User: I'd like to learn what improves a nanobody (VHH) against a bacterial Smr/MutS family protein. The surface it covers combines a helix rich in acidic side chains, the end of a neighbouring strand, and loops lined with small and greasy residues. These are the starting sequences.
Target: MITEPIAADDDALPDDALPLATELDLHHFLPRECADVVAEYVRAAQEAGMSVVRIIHGKGTGALRRTVHAVLERHPAVRAYRLADDRSGWGATLVELLPA
Starting binder: QVQLVESGGGLVQAGGSLRLSCAASGRIFSSTVIGWFRQAPGKEREFVAAILWSRGITYYADSVKGRFTISRDNAKNTVYLQMNSLKPEDTAVYYCAAFSIGINPDDVGELAYWGQGTQVTVSS

The two are predicted to dock like this:
């Protein structure tokens, strides 16, 4: 029944891991939680071997975009980031990841 | 290969409360979200609430905000759904599911591991 408590080492995503999307849409989360969500997603994406991911934050007032960019600026897994072009909309940020 | 077992369903009167449990076993990753979905007869399955395993971050469908609370007990590897102010339209089979952060809960499908479900019936 319960064989693996939450304390298992989860820094890496082995072959039997759940699929991770290459994009994260923040609209489900409260604004105050988004920094932590982005940090966890970026770490997981790096461990999954992804090179580029998208974070969808919306255009709005720019507050969520600034929160996302602040996290990315200090995140050890991030090589670079930039706003998406008009096809993707300024409601998203493209993130280039360092290898794990 | 996470395995999920739901419990706590039953028959309850409108206005009443019920707590569902989802016991998780197997390997659970920090990016895993455990959530609740429900399916009423003749309707599509819909997202209810979810919690990010590593950080305890919660999110809810609009239809249940203020009435339902999702929580986690780390020692028991169990996620709970506290359902208050129940209405007949909350009647459904409730499923626990595990999926990765970033997956849209409105389109999870085969991207999740699913439990077998527990029936909640709210009488008027």
């Amino acid at each position: 029944m319960i064989t693996e408590p939450i304390a298992a080492d989860d820094d890496a995503l082995p072959d039997d891991a759940l699929p991770l999307a290459t994009e994260l849409d923040l609209h489900h989360f409260l604004p105050r939680e988004c920094a932590d969500v982005v940090a966890e997603y970026v770490r997981a994406a790096q461990e999954a071997g992804m090179s580029v991911v998208r974070i969808i934050h919306g255009k709005g007032t720019g507050a969520l975009r600034r929160t996302v960019h602040a996290v990315l600026e200090r995140h050890p897994a991030v090589r670079a980031y930039r706003l998406a072009d008009d096809r993707s909309g300024w409601g998203a940020t493209l993130v280039e990841l360092l290898p794990a | 290969q996470v395995q999920l077992v739901e419990s706590g369903g039953g028959l309850v009167q409108a206005g009443g409360s019920l707590r569902l449990s989802c016991a998780a076993s197997g390997r659970i990753f920090s990016s895993t979200v455990i959530g609740w979905f429900r399916q009423a007869p003749g309707k599509e399955r819909e997202f209810v609430a979810a919690i990010l395993w590593s950080r305890g971050i919660t999110y809810y469908a609009d239809s249940v905000k203020g009435r339902f609370t999702i929580s986690r007990d780390n020692a028991k590897n169990t996620v709970y759904l506290q359902m208050n102010s129940l209405k007949p339209e909350d009647t459904a089979v409730y499923y626990c599911a595990a999926f990765s952060i970033g997956i849209n809960p409105d389109d999870v499908g085969e991207l999740a591991y699913w439990g077998q479900g527990t029936q909640v019936t709210v009488s008027s």
What does the starting binder touch?

Model: Both chains are numbered sequentially as shown. On the target, the helix offers Glu33, Asp36, Val37, Glu40 and Tyr41, the strand offers Asp25, and the loops offer Ala17 to Ala21, His28 and Phe29. The binder's CDR2 lies along the helix, with Arg55 in a salt bridge to target Asp36 and Ile57 against Phe29, Glu33 and Val37. Its CDR3 covers the loops, and CDR1 reaches Glu40 and Arg43. Every structure and binding outcome here is a computer estimate drawn from modelled interfaces; nobody has measured any of it.

User: Step one pairs p.Phe29Ser in CDR1 with p.Tyr113Asp in CDR3. Phe29 of the binder lies on target Ala17, and Tyr113 covers target Leu18. If we make both changes, do we lose affinity?

Model: No, the prediction is that we gain it, so this pair becomes the incumbent. Ser29 has no lasting contact with the target, and Asp113 only grazes Leu18. The binder also settles into a somewhat different modelled pose. Those local contacts don't explain the gain, and neither change can be credited alone.

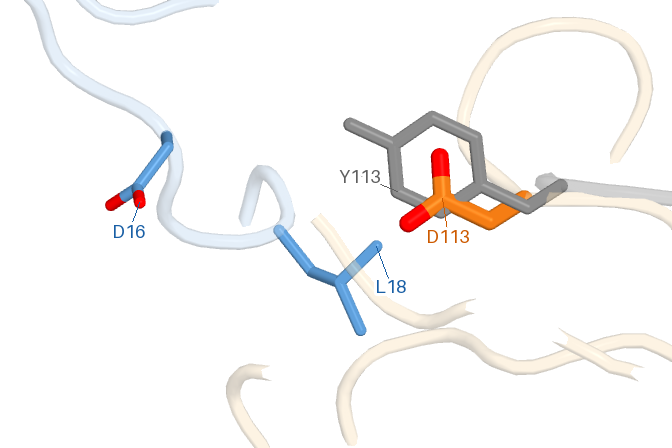
p.Tyr113Asp beside target residues Asp16 and Leu18, with the old side chain in gray, the new one in orange and the target in blue. These views use one predicted model apiece and draw its polar contacts as dashes; the text follows the consensus of the predictions, so the two can differ.

User: Next come p.Ile57Phe in CDR2 and p.Ser100Ala and p.Ile103Pro in CDR3. Ile57 now lies against target Phe29, Glu33, Asp36 and Val37. Ser100 hydrogen-bonds to the backbone of Pro19 and touches Leu20, while Ile103 sits on Ala21. Would this trio make the binder better?

Model: Probably, yes, and by a large predicted margin; all three are carried forward. Phe57 keeps the helix contacts but not Phe29. Ala100 gives up the hydrogen bond and stays on Leu20, and Pro103 makes only light contact with Ala21 and Glu23. Elsewhere, the binder's Val2 now meets Leu18, and Gly102 forms a backbone-to-backbone hydrogen bond with Asp25. Those two new contacts may account for part of the gain, but the three changes can't be separated.

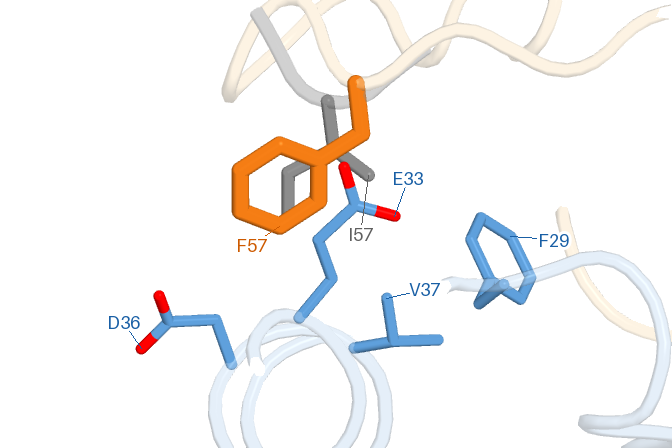
p.Ile57Phe against target residues Phe29, Glu33, Asp36 and Val37.

User: Step three is a single change in CDR2, p.Ser54Leu. Ser54 has only slight contact with target Glu40. Does the swap cost us anything in binding to the target?

Model: No, it is predicted to gain binding, and Leu54 joins the incumbent. The new side chain lies over Asp36 and Glu40. Binder Ser31 now touches Glu40 and Leu52 reaches Phe29, though Arg27 lets go of Ala17. A likely reason is size: leucine can cover the carbon portions of those acidic side chains, which serine is too short to do.

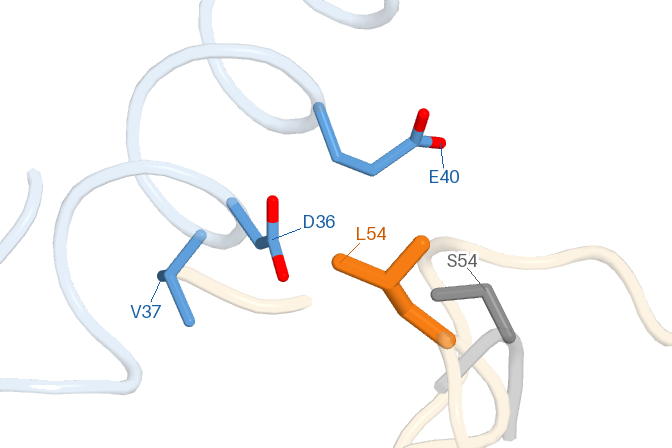
p.Ser54Leu over target residues Asp36, Val37 and Glu40.

User: Now p.Val33Thr in CDR1 with p.Asn104Ser in CDR3. Val33 has no steady contact with the target, and Asn104 just brushes Asp25 and His28. What's the binding outcome of this pair?

Model: An improvement, according to the prediction, so both changes stay. Thr33 still doesn't touch the target, while Ser104 now sits firmly against Asp25. Binder Phe57 regains target Phe29, and Ile101 reaches Val37. The smaller serine may simply fit better beside Asp25, though the contacts can't show what Thr33 contributes.

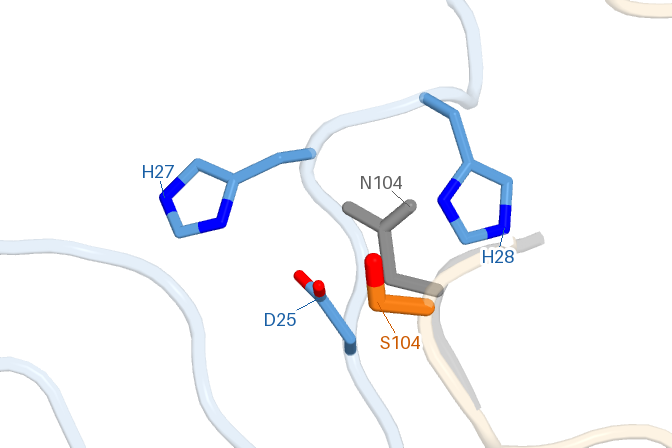
p.Asn104Ser near target residues Asp25, His27 and His28.

User: The next set is p.Ser30Gly, p.Leu54His and p.Gly102Lys. Ser30 hydrogen-bonds to target Glu40, Leu54 covers Asp36 and Glu40, and Gly102 has its backbone pairing with Asp25. Tell me whether this leaves the binder binding the target better or worse than the incumbent.

Model: Worse, by a wide predicted margin, so the incumbent stays. The model can't place this variant on the target with any confidence, so there are no new contacts to interpret. All three changes fall at positions that were in contact, and nothing here shows which one does the damage.

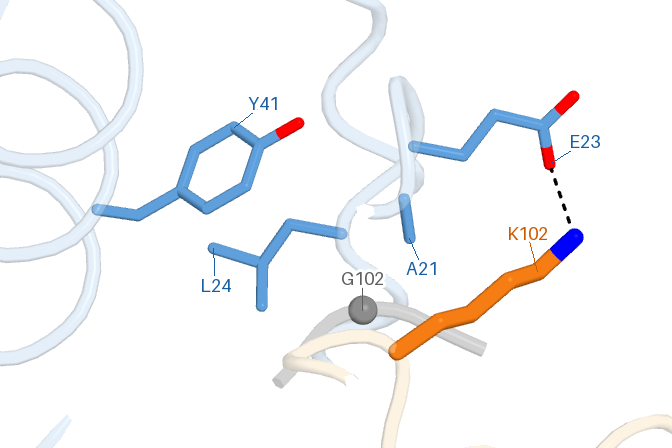
p.Gly102Lys near target residues Ala21, Glu23, Leu24 and Tyr41.

User: Step six is p.Phe57Ile, p.Pro103Ile and p.Asp113Tyr. Phe57 spans target Phe29, Glu33, Asp36 and Val37. Pro103 lightly meets Ala21, Glu23 and His28, and Asp113 rests on Leu18. Is this variant predicted to be the better binder here?

Model: No, it is predicted worse, and the incumbent is kept. Ile57 holds Phe29 and Glu33 but loses Asp36 and Val37. Ile103 gains a firmer hold on Ala21, and Tyr113 stays on Leu18. Away from the changes, Gln1 and Gly102 lose their backbone hydrogen bonds to Asp16 and Asp25, and Val2 leaves Leu18. Isoleucine's smaller side chain probably explains the reduced reach at 57, but the overall loss belongs to the set.

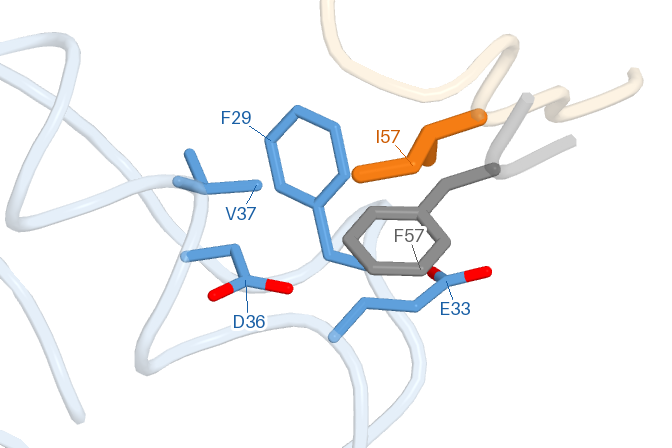
p.Phe57Ile, from the set with p.Asp113Tyr, against target residues Phe29, Glu33, Asp36 and Val37.

User: Suppose p.Phe57Ile and p.Pro103Ile come with p.Ala100Ser instead. Ala100 sits on target Leu20; the other two contact what they did before. If we make this set, do we lose affinity?

Model: Yes, predicted affinity falls, and the incumbent stands. Ser100 keeps Leu20 and adds a hydrogen bond to the backbone of Leu18 and Pro19, while Ile57 again loses Asp36 and Val37. Val2 and the Gly102 backbone pairing with Asp25 drop out too. The extra hydrogen bond evidently doesn't make up for the rest. Both sets share Ile57 and Ile103, so blame can't be divided between them.

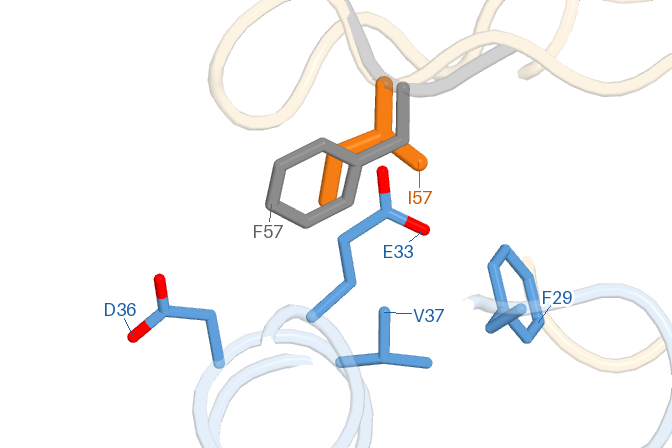
p.Phe57Ile, from the set with p.Ala100Ser, against target residues Phe29, Glu33, Asp36 and Val37.

User: Step eight tries p.Leu54Ile and p.Ser104Ile. Leu54 covers target Asp36 and Glu40, and Ser104 lies against Asp25. Would the pair make the binder better?

Model: Probably not; it looks far worse in the prediction, and neither change is kept. Ile54 holds Glu40 but not Asp36. Ile104 trades Asp25 for a hydrogen bond from its own backbone to His28. Gly102 loses its backbone pairing with Asp25, and Phe57 loses Phe29. One plausible factor is that a greasy isoleucine suits the charged Asp25 poorly, but Ile54 changed at the same time.

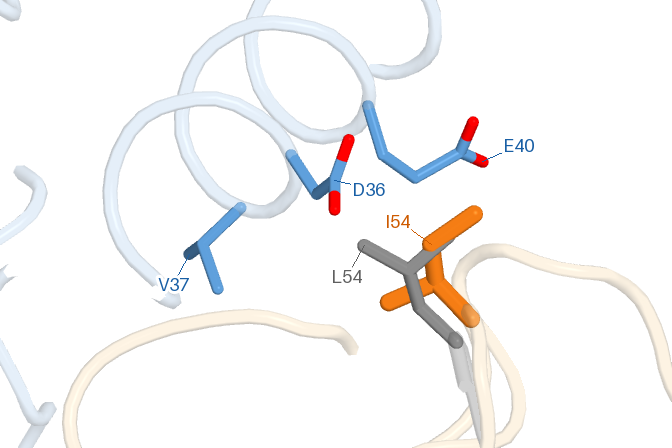
p.Leu54Ile near target residues Asp36, Val37 and Glu40.

User: What about p.Leu54Tyr with p.Gly102Ala? Leu54 is on Asp36 and Glu40, and Gly102 pairs through its backbone with Asp25. Does this cost us anything in binding to the target?

Model: Yes, much of the predicted binding is lost, and the incumbent remains. Yet Tyr54 still covers Asp36 and Glu40, and Ala102 keeps the backbone pairing while touching Phe29. The losses lie elsewhere: Ser31 no longer contacts Glu40, Ile101 moves from Val37 to Leu20, and the binder's Asp107 comes near Glu23, which has the same charge. That repulsion may contribute, but the contacts don't fully explain so large a drop.

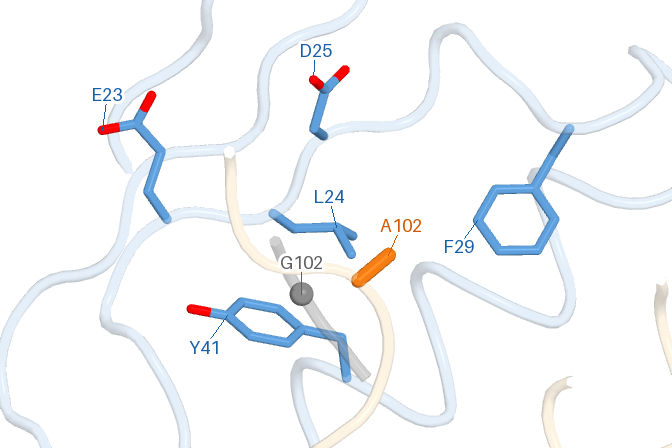
p.Gly102Ala near target residues Glu23, Leu24, Asp25, Phe29 and Tyr41.

User: Step ten is p.Leu54Lys, p.Ala100Val and p.Leu111Phe. Leu54 covers Asp36 and Glu40, Ala100 sits on Leu20, and Leu111 rests on Pro19. What's the binding outcome?

Model: A reduction, and a large one in the prediction; the incumbent holds. Lys54 finds no steady contact, despite its acidic surroundings. Val100 touches Leu18 and Leu20, and Phe111 spreads over Pro19, Leu20 and Ala21. Meanwhile, Leu52 and Phe57 both lose Phe29, and Ile101 loses Val37. The bulkier CDR3 side chains may disturb the fit over the helix, though Lys54 could equally be responsible.

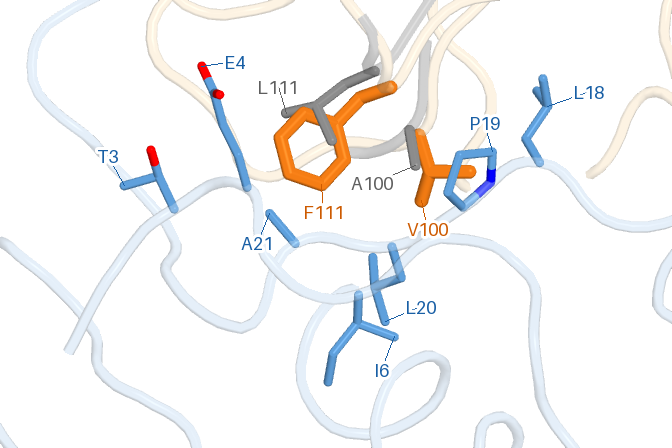
p.Leu111Phe and p.Ala100Val near target residues Leu18, Pro19, Leu20 and Ala21.

User: Now p.Arg55Lys with p.Ser104Arg. Arg55 forms the salt bridge to Asp36, and Ser104 lies against Asp25. Tell me whether this leaves the binder binding the target better or worse than the incumbent.

Model: Neither; predicted binding looks about equal, so the incumbent is retained. Lys55 preserves the salt bridge to Asp36. Arg104 forms a new one with Asp25 and also touches His27, but Phe57 loses Phe29. Positive charge clearly suits both acidic residues, and the lost aromatic contact may offset the new salt bridge.

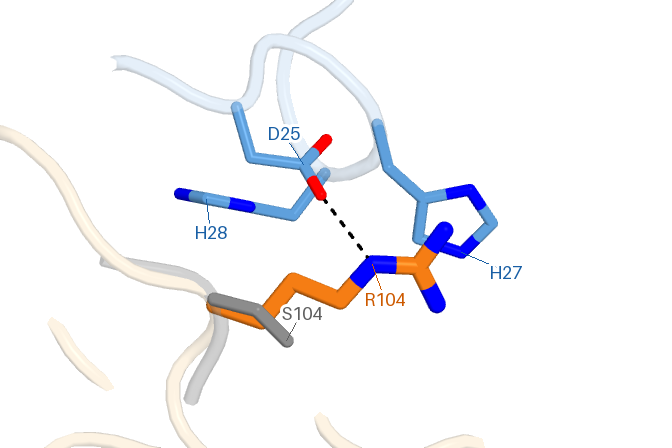
p.Ser104Arg near target residues Asp25, His27 and His28.

User: Step twelve is p.Ser104Asn and p.Asp113Gly. Ser104 is on Asp25 and Asp113 on Leu18. Is this variant predicted to be the better binder here?

Model: No, it is predicted far worse, and the incumbent stays. Asn104 leaves Asp25 for Ala21, and Gly113 has no steady contact. The modelled pose shifts, costing Gln1 its backbone bond to Asp16 and Val2 its place on Leu18. Glycine has no side chain with which to cover Leu18, which may matter, but Asn104 arrived in the same step.

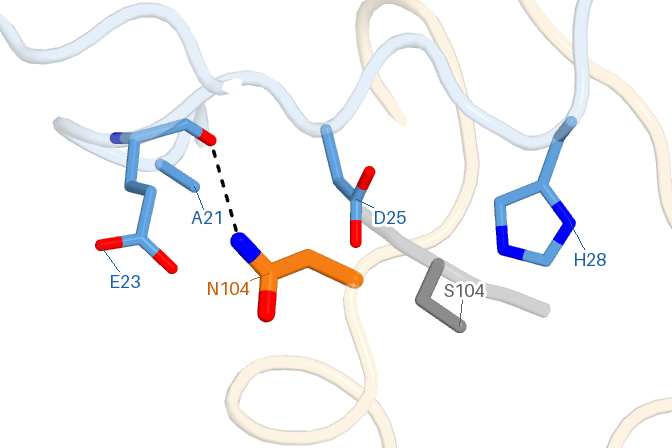
p.Ser104Asn near target residues Ala21, Glu23, Asp25 and His28.

User: Next, p.Tyr59Trp and p.Gly102Pro. Tyr59 lies against His28 and Phe29, and Gly102 has its backbone bond to Asp25. If we make these changes, do we lose affinity?

Model: Yes, predicted affinity falls steeply, and neither change is adopted. Trp59 keeps both of its aromatic neighbours. Pro102 barely meets Leu24 and His28, and the backbone pairing with Asp25 passes to Pro103. Ile101 loses Val37, and Asp113 loses Leu18. Proline's rigid ring may be what disturbs the loop, since Trp59 looks well placed, but the pair was never split.

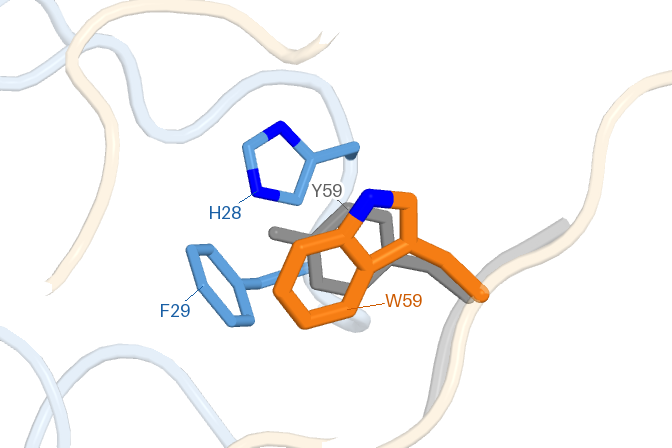
p.Tyr59Trp against target residues His28 and Phe29.

User: In CDR1, consider p.Ser30Asp with p.Ser31Ala. Ser30 hydrogen-bonds to Glu40, and Ser31 touches Glu40 and bonds to it through its backbone. Would this make the binder better?

Model: Probably not; predicted binding looks unchanged, and the incumbent is kept. Asp30 lies against Glu40 despite their matching negative charges, and Ala31 has only faint contact with Glu40 and Ala44. Repulsion and lost hydrogen bonds might be expected to hurt, so this edge of the interface seems to carry little weight.

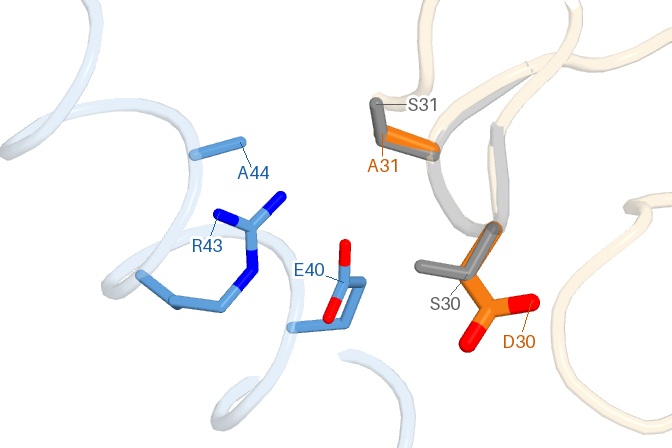
p.Ser31Ala and p.Ser30Asp near target residues Glu40, Arg43 and Ala44.

User: Step fifteen is p.Phe57Tyr alone. Phe57 spans Phe29, Glu33, Asp36 and Val37. Does it cost us anything in binding to the target?

Model: No cost; predicted binding holds at about the same level, so the incumbent isn't replaced. Tyr57 keeps every one of those contacts and adds a hydrogen bond to Asp36. The two rings are of similar size, which probably explains why the site accepts either.

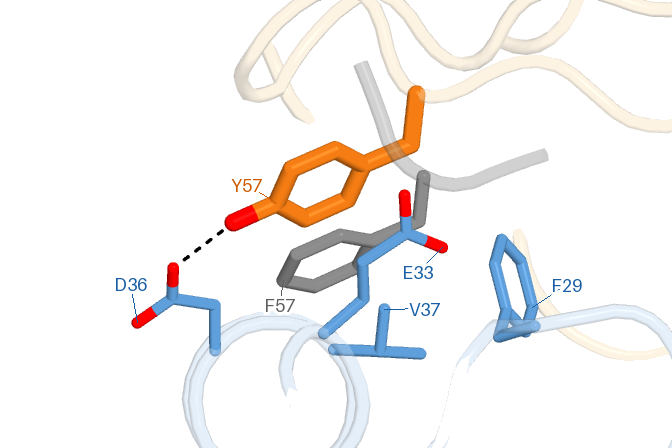
p.Phe57Tyr against target residues Phe29, Glu33, Asp36 and Val37.

User: Now p.Leu52Trp and p.Ile101Phe. Leu52 sits on Phe29, while Ile101 contacts Val37, Glu40 and Tyr41. What's the binding outcome?

Model: A reduction, in the prediction, and the incumbent stays. Trp52 leaves Phe29 for Asp36, Val37 and Glu40, and Phe101 keeps its contacts while adding Leu20. However, Leu54 loses Asp36 and Ser31 loses Glu40. The larger rings probably crowd neighbours that were already well placed.

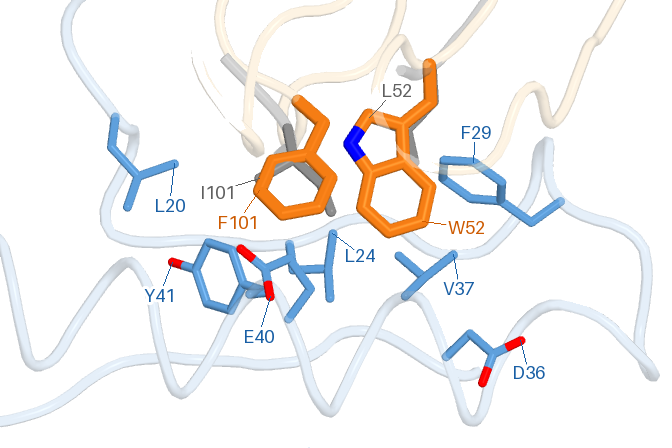
p.Ile101Phe and p.Leu52Trp near target residues Leu20, Phe29, Val37, Glu40 and Tyr41.

User: Step seventeen combines p.Ser31Asn with p.Ser104Ile. Ser31 contacts Glu40, partly through a backbone hydrogen bond, and Ser104 sits on Asp25. Tell me whether this leaves the binder binding the target better or worse than the incumbent.

Model: Worse, and predicted to be far worse, so the incumbent remains. The model gives no trustworthy placement, which leaves no new contacts to read. Ile104 has now appeared in two sharply weaker variants, each time with a partner, so suspicion falls on it without proof.

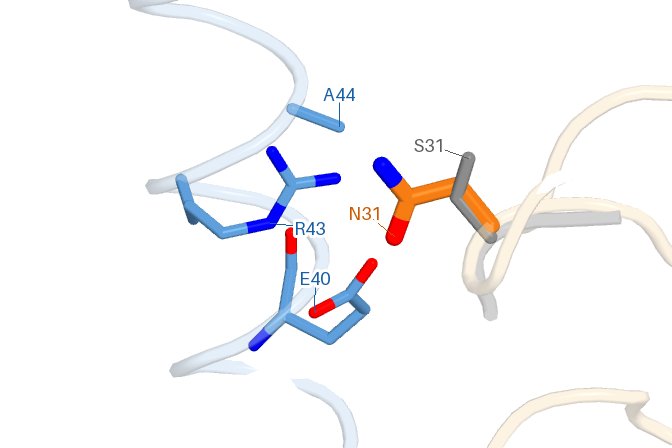
p.Ser31Asn laid onto the earlier design's pose, near target residues Glu40, Arg43 and Ala44.

User: And p.Ser30Lys alone? Ser30 hydrogen-bonds to Glu40. Is this variant predicted to be the better binder here?

Model: No, it is predicted comparable, and the incumbent is unchanged. Lys30 lies along Glu40, but Ser31 loses its backbone hydrogen bond to that same residue. The opposite charge should suit Glu40, so the two effects may roughly cancel.

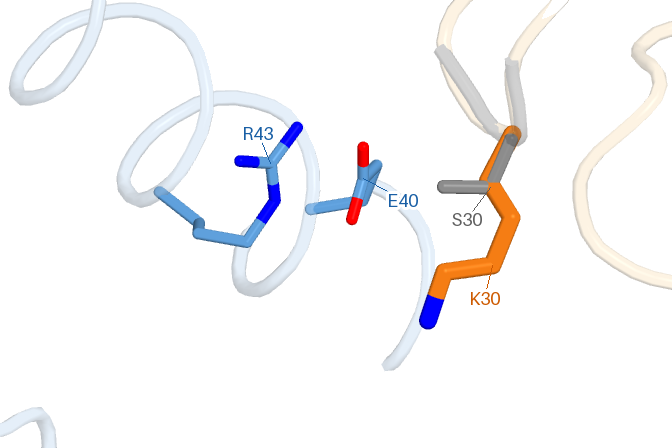
p.Ser30Lys near target residues Glu40 and Arg43.

User: Which design is best overall, then?

Model: The incumbent from step four, carrying Ser29, Thr33, Leu54, Phe57, Ala100, Pro103, Ser104 and Asp113. It is predicted to bind far better than the starting binder, with a confidently modelled interface.
Final binder: QVQLVESGGGLVQAGGSLRLSCAASGRISSSTTIGWFRQAPGKEREFVAAILWLRGFTYYADSVKGRFTISRDNAKNTVYLQMNSLKPEDTAVYYCAAFAIGPSPDDVGELADWGQGTQVTVSS

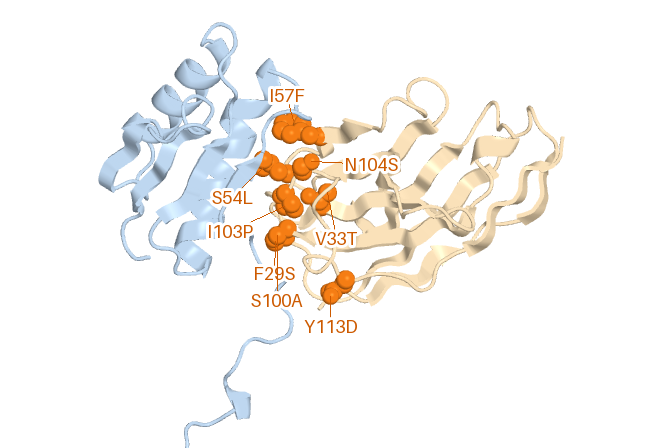
The whole final complex, with the target in pale blue, the binder in pale orange and the side chains that differ from the start as orange spheres.

User: So what does this target want from a binder?

Model: The predictions favor a CDR2 that covers the helix. Position 57 wants an aromatic ring, Phe or Tyr, over Phe29, Glu33, Asp36 and Val37; Ile went with weaker binding both times, always alongside Ile103. Position 54 wants Leu, which beat Ser on its own, while His, Ile, Tyr and Lys appeared only in much weaker combinations. Position 55 needs a positive charge for Asp36, and 59 an aromatic for His28 and Phe29. Leu52 and Ile101 are best left alone, as their larger replacements lost ground together.

In CDR3, Gly102 is the safest choice beside Asp25: Lys, Ala and Pro all came with steep predicted losses, though never alone. Position 104 favors small Ser, tolerates Arg, and looks poor with Ile or Asn. Ala100, Leu111 and Asp113 suit the loop around Leu18 to Leu20, though their alternatives were tested only in groups. Position 30 is forgiving, since Ser, Asp and Lys come out about equal, Asp having been tried with Ala31. Above all, avoid bulk or stiffness that gains one contact while loosening its neighbours.